Biochemist: The target is a PqqD family peptide modification chaperone from an Actinomycetota bacterium.

Target sequence: MRIRSSGVTWREVDGEIVALNLESSSYFATNATGARLWAPLVAGCERADLIELLVATYGIATSTAASDVDRFLGSLRSNGLLDD

Starting nanobody, numbered sequentially: QVQLQESGGGLVQAGGSLRLSCAASGRTDSIVMMGWYRQAPGKERELVATIVGPDLEIYADSVRGRFTIARDNAKNTVYLQMNSLNPEDTAVYYCNAGRRGSTWGDVPQYWGQGTQVTVSS

Here is the predicted structure of the unmutated complex.
Amino acid sequence: MRIRSSGVTWREVDGEIVALNLESSSYFATNATGARLWAPLVAGCERADLIELLVATYGIATSTAASDVDRFLGSLRSNGLLDD
Amino acid sequence: QVQLQESGGGLVQAGGSLRLSCAASGRTDSIVMMGWYRQAPGKERELVATIVGPDLEIYADSVRGRFTIARDNAKNTVYLQMNSLNPEDTAVYYCNAGRRGSTWGDVPQYWGQGTQVTVSS
């Protein structure tokens, strides 16, 4: 799965991402944690990769990381930003 | 919770210039983007230009090189300088702003009432 390669543009602002879906004219913003997940998603990755990244970066439980990743991916999907 | 007031529209001859202004009021403390969209009769609303954060300017291809967006953060105001206008630029121009909350997610958007720009041939 990945951030859509066409119809989406984004910029990092103070360690956070602001993205524009050019087709829907909707905007999406991350916090710092979401910004860390953004680069792997631009390159293309799996859900497990994002979970491992959060666990490694923040030392949190796998179940907590999985919940956070699933909420984040769901929000990207509902904003038309995710290609999977 | 964000109100947008547009000004500067009007009638201009082809090759002319106009400058649009849009002032934001209300809950302006977390505005992360301001921009301009336009809608010609019988067409869908389309992006003209938007400024994201302090300095990311995004332009539609049809206006690149002719239009310039600028933001005055102290006044919570965005401007659109429109040069070398042609009849295809005739539309209602809408200001919009997006306001970020404390977490990640949708950036709720607020819209102005629109200002007519008419470019005569």
């Amino acid at each position: 799965m990945r951030i859509r390669s066409s119809g989406v543009t984004w910029r990092e602002v103070d360690g956070e991402i602001v993205a524009l879906n050019l087709e829907s004219s909707s905007y999406f913003a991350t916090n710092a944690t979401g910004a860390r997940l953004w680069a792997p998603l631009v390159a293309g990755c799996e859900r497990a990769d994002l979970i491992e990244l959060l666990v490694a970066t923040y030392g949190i439980a796998t179940s907590t990381a999985a919940s956070d990743v699933d909420r984040f991916l769901g929000s990207l999907r509902s904003n038309g930003l995710l290609d999977d | 919770q964000v109100q947008l007031q547009e000004s500067g529209g009007g009638l201009v001859q082809a090759g002319g210039s106009l400058r649009l202004s849009c002032a934001a009021s209300g809950r302006t403390d977390s505005i992360v983007m301001m921009g301009w969209y336009r809608q010609a009769p019988g067409k869908e609303r389309e992006l003209v230009a938007t400024i994201v954060g302090p300095d990311l300017e995004i332009y539609a291809d049809s206006v690149r090189g002719r239009f310039t967006i600028a933001r005055d953060n102290a006044k919570n105001t965005v401007y659109l300088q429109m040069n070398s206008l042609n009849p295809e630029d005739t539309a209602v121009y809408y200001c919009n702003a997006g306001r970020r909350g404390s977490t990640w997610g949708d950036v709720p958007q607020y819209w102005g009432q629109g200002t007519q720009v008419t470019v005569s041939s």

Structural biologist: All structures and binding changes here are computed predictions, unconfirmed by measurement.

Biochemist: In the binder's CDR3, G105 makes a backbone-to-backbone hydrogen bond with target A29. Does G105W make it a weaker binder?

Structural biologist: Yes, predicted weaker. No reliable pose emerges, perhaps because such close backbones leave no room for an indole.

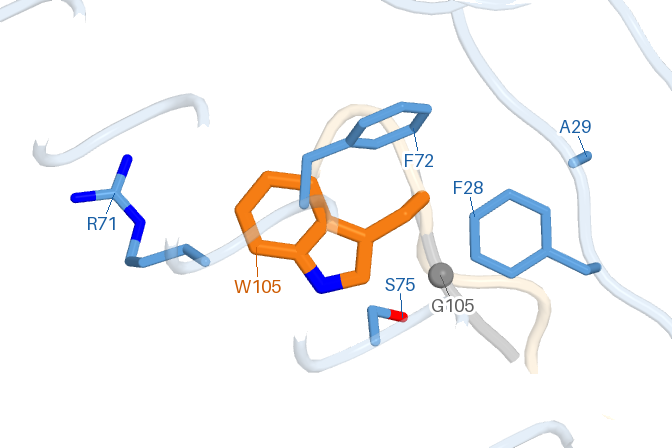
G105W near target F28, A29, R71, F72 and S75, with the old side chain gray, the new orange and target residues blue. Only one of the repeated predictions is pictured each time, with dashes for its possible hydrogen bonds; only those that persist from model to model count as bonds in the text.

Biochemist: After G105R, at that same glycine beside target A29, does it bind more or less avidly?

Structural biologist: Less avidly, the prediction suggests, again without a trustworthy pose. Even a flexible side chain seems hard to fit, so glycine stays.

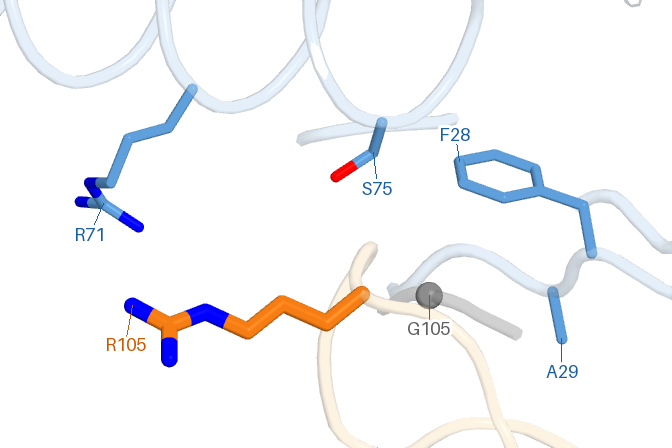
G105R near target F28, A29, R71 and S75.

Biochemist: Next door, binder D106 hydrogen-bonds to target N79. Does D106N strengthen, weaken or preserve binding?

Structural biologist: Strengthens, by this estimate, and it enters the working design. The hydrogen bond remains, and a neutral amide probably costs less to pull out of water than a carboxylate.

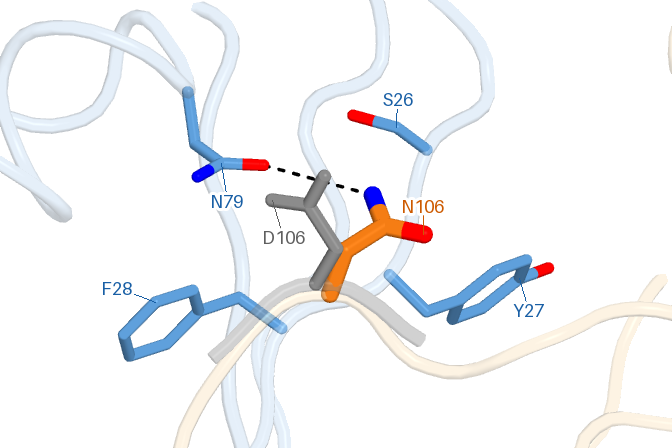
D106N near target S26, Y27, F28 and N79.

Biochemist: G53, in the binder's CDR2, only grazes target V13. Does it attach better after G53V?

Structural biologist: No, less well in the model. Valine merely brushes target R11 and V13. Binder P54 gains contact with R11, but binder L56 loses target W10, suggesting the loop shifts.

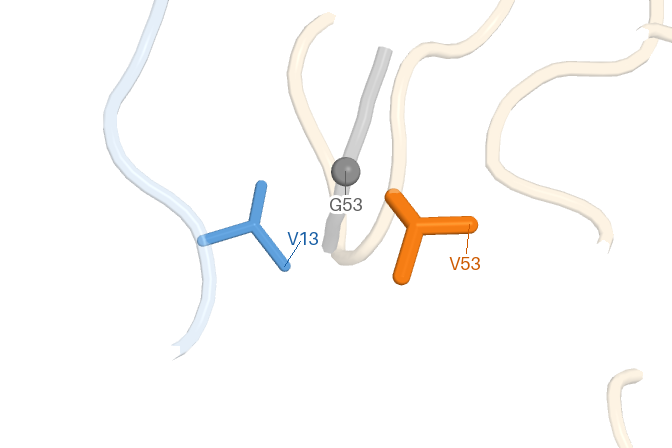
G53V near target V13.

Biochemist: In CDR3, binder R100 forms a salt bridge with target E16, rests on A29 and hydrogen-bonds to T30's backbone. Does R100K make it stickier?

Structural biologist: No, about equally sticky as predicted, so arginine stays. Lysine keeps the salt bridge and A29 contact, so the lost T30 bond appears dispensable.

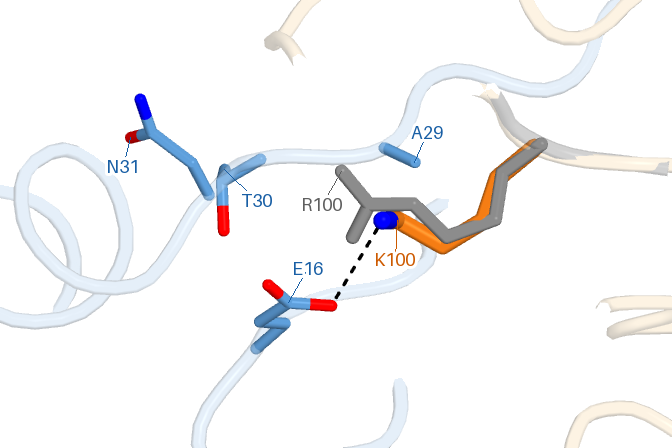
R100K near target E16, A29, T30 and N31.

Biochemist: Back at the binder glycine skimming target V13, is G53D a weaker binder?

Structural biologist: Yes, weaker by prediction. Like valine, aspartate hardly reaches target R11 and V13, and binder L56 loses target W10. The loop probably needs glycine's small size or backbone freedom.

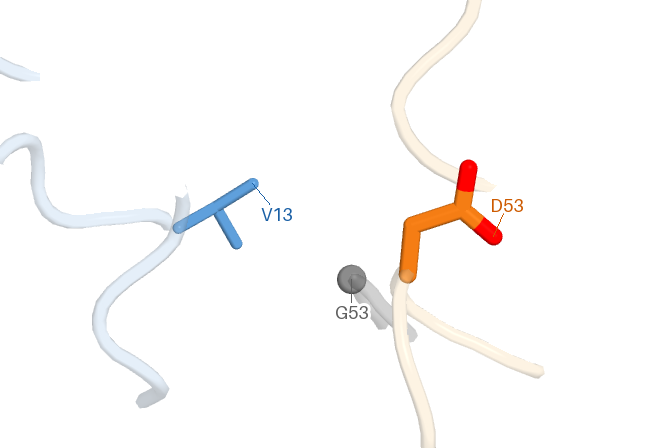
G53D near target V13.

Biochemist: Binder W104, in CDR3, lies against target F28, T30, N31 and the helical residues R71, F72 and S75. Is binding more or less avid after W104Y?

Structural biologist: More avid in the model, and we keep it. Tyrosine retains T30, N31, F72 and S75 but gives up F28 and R71, while binder N106 loses its bond to target N79. The smaller ring may fit more comfortably, but the contacts don't explain the gain.

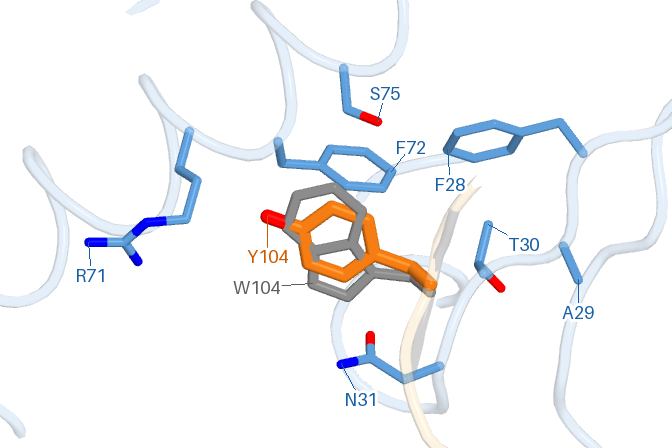
W104Y near target F28, T30, N31, R71, F72 and S75.

Biochemist: Further along CDR3, binder Q109 leans on target Y27 and hydrogen-bonds to S25's backbone. What is your estimate for Q109E?

Structural biologist: It weakens predicted binding greatly. The Y27 contact survives, and binder R100 and Y104 add packing against target E16 and F28, respectively, but the S25 bond goes. Glutamate cannot donate a hydrogen bond to a backbone carbonyl, which is the likely problem.

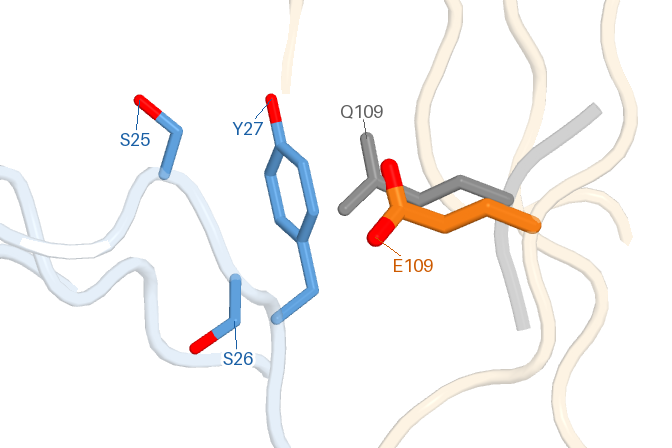
Q109E near target S25, S26 and Y27.

Biochemist: Binder G105 pairs with target A29, while binder N106 now just brushes target S26, Y27, F28 and N79. With G105D and N106L together, does it attach better?

Structural biologist: No, it is predicted to attach far less well. The A29 bond persists and leucine packs against N79, while binder Y104 trades target N31 for F28 and R71. Earlier rounds make losing glycine suspect, but neither swap is isolated.

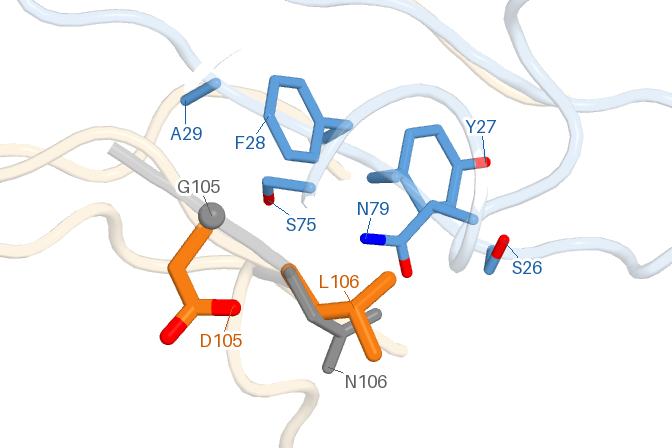
G105D and N106L near target S26, Y27, F28, A29, S75 and N79.

Biochemist: In CDR2, binder L56 rests on target W10 and R11. Does L56Y make it stickier?

Structural biologist: Yes, stickier in the prediction, so it joins the working design. Tyrosine keeps both contacts and adds packing and a hydrogen bond with target T9. A broad ring with a polar tip seems suited to this partly polar strand.

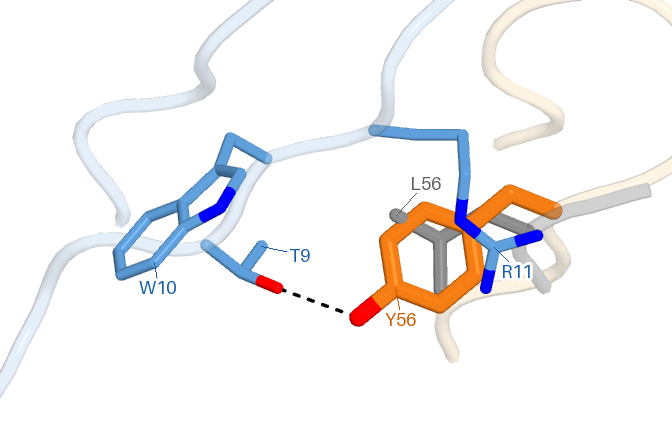
L56Y near target T9, W10 and R11.

Biochemist: With that tyrosine covering target T9, W10 and R11, does Y56E weaken the binder?

Structural biologist: Yes, the model has it weaker. Glutamate touches R11 and forms a salt bridge with it, but abandons T9 and W10. The charge pair apparently cannot replace the ring's coverage, so tyrosine stays.

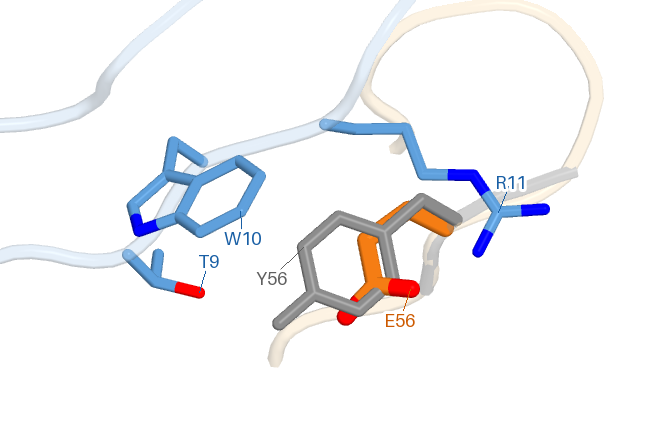
Y56E near target T9, W10 and R11.

Biochemist: Returning to binder Q109, on target Y27 and bonded to S25, is Q109F more or less avid?

Structural biologist: Far less avid, computationally, with no dependable pose. Phenylalanine is bulkier and, like glutamate, lacks a side-chain donor, again pointing to the amide's importance.

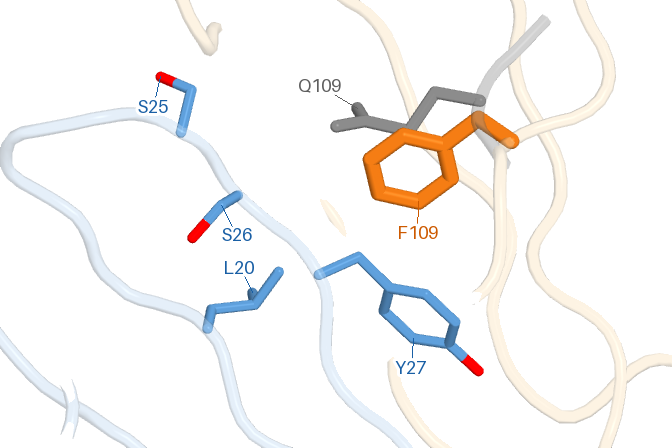
Q109F near target L20, S25, S26 and Y27.

Biochemist: Binder M33 in CDR1 contacts target Y27, and binder I58 in CDR2 contacts target T9. Do M33V and I58V together strengthen, weaken or preserve binding?

Structural biologist: They strengthen it, by this estimate, and both carry forward. Each valine keeps its predecessor's contact. Binder V52 reaches target L20, and binder N96 packs against and hydrogen-bonds to Y27, while binder T50 loses its Y27 bond. Smaller side chains may let the surfaces settle closer, though neither swap can be credited alone.

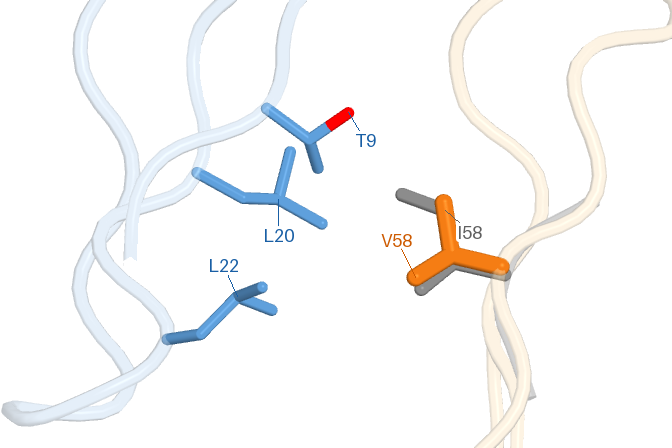
I58V near target T9, L20 and L22.

Biochemist: G98, in the binder's CDR3, scarcely meets target Y27. Does G98D attach better?

Structural biologist: No, far less well by prediction, and no convincing pose appears. The contacts say little, but a charged side chain might crowd Y27 or distort the loop.

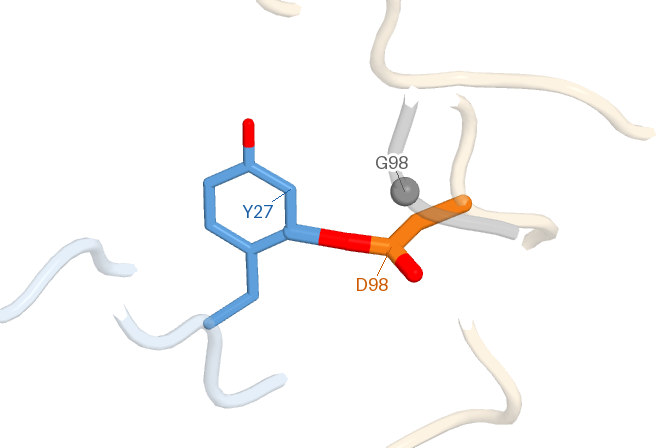
G98D near target Y27.

Biochemist: Also in CDR3, binder V107 packs against target Y27, F28 and A29, with a backbone-to-backbone hydrogen bond to Y27. Does V107P make it stickier?

Structural biologist: No, far less sticky in the model. Proline still touches Y27 and A29 but loses F28 and the backbone bond. Binder Y37 and N96 also lose their Y27 bonds, and new contacts elsewhere, including binder L47 with target S25, don't compensate. Proline has no backbone NH, which probably breaks the pairing and shifts the pose.

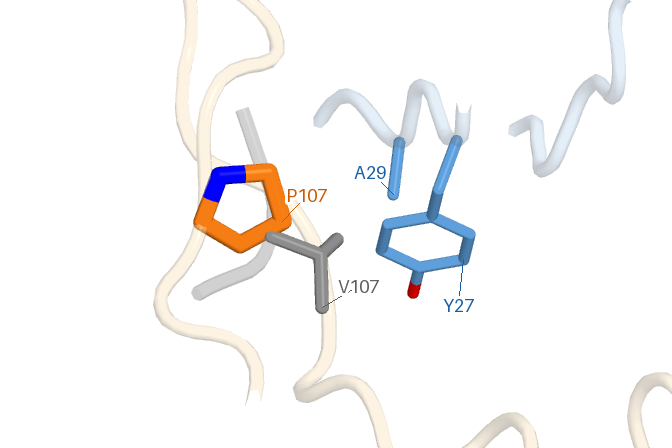
V107P near target Y27 and A29, with the old binder overlaid on the new pose.

Biochemist: In CDR2, binder V52 sits on target V18 and L20. Is V52A a weaker binder?

Structural biologist: Yes, predicted much weaker. Alanine keeps V18 but misses L20, and binder V32 loses V18, although binder Y56 gains a bond to target W10's backbone. A methyl group seems too small to fill this hydrophobic patch.

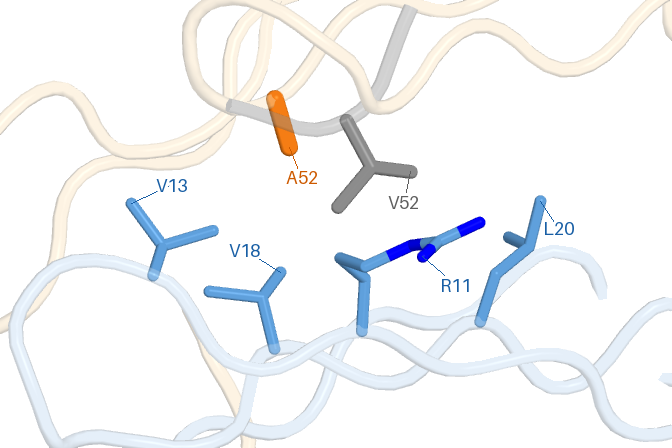
V52A near target R11, V13, V18 and L20.

Biochemist: Which design comes out best overall?

Structural biologist: The one carrying M33V, L56Y, I58V, W104Y and D106N. It is predicted to bind far better than the start, with a confidently modelled interface.

Final sequence: QVQLQESGGGLVQAGGSLRLSCAASGRTDSIVVMGWYRQAPGKERELVATIVGPDYEVYADSVRGRFTIARDNAKNTVYLQMNSLNPEDTAVYYCNAGRRGSTYGNVPQYWGQGTQVTVSS

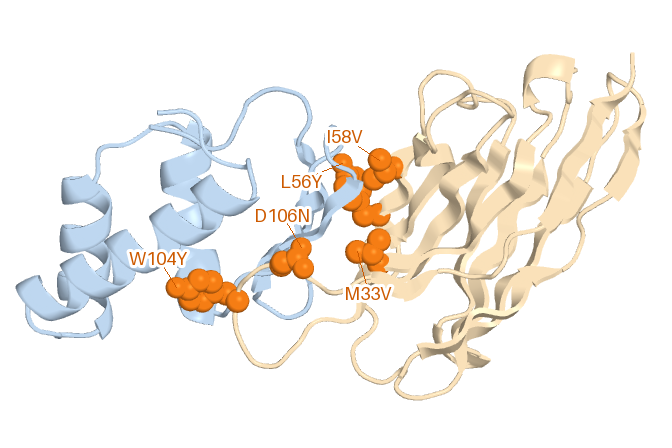
The whole final complex, with the target pale blue, the binder pale orange and side chains that differ from the start as orange spheres.

Biochemist: So what does this target want from a binder?

Structural biologist: The predictions favor a CDR3 that pairs its backbone with the target strand from Y27 to A29, using glycine at 105 and valine at 107. Target Y27 is the hub, surrounded by binder V33, Y37, N96, V107 and Q109, whose amide also bonds to target S25.

Elsewhere on the binder, they favor tyrosine at 104 against target F72 and S75, asparagine over aspartate at 106, and either arginine or lysine at 100, opposite target E16. CDR2 does best with valine at 52 covering target V18 and L20, and tyrosine at 56 along target T9 to R11. Valines at binder 33 and 58 are supported only as a pair.

The predictions argue against replacing binder glycines 53, 98 and 105, putting proline at 107, losing the amide at 109, shrinking 52, or trading the ring at 56 for a salt bridge.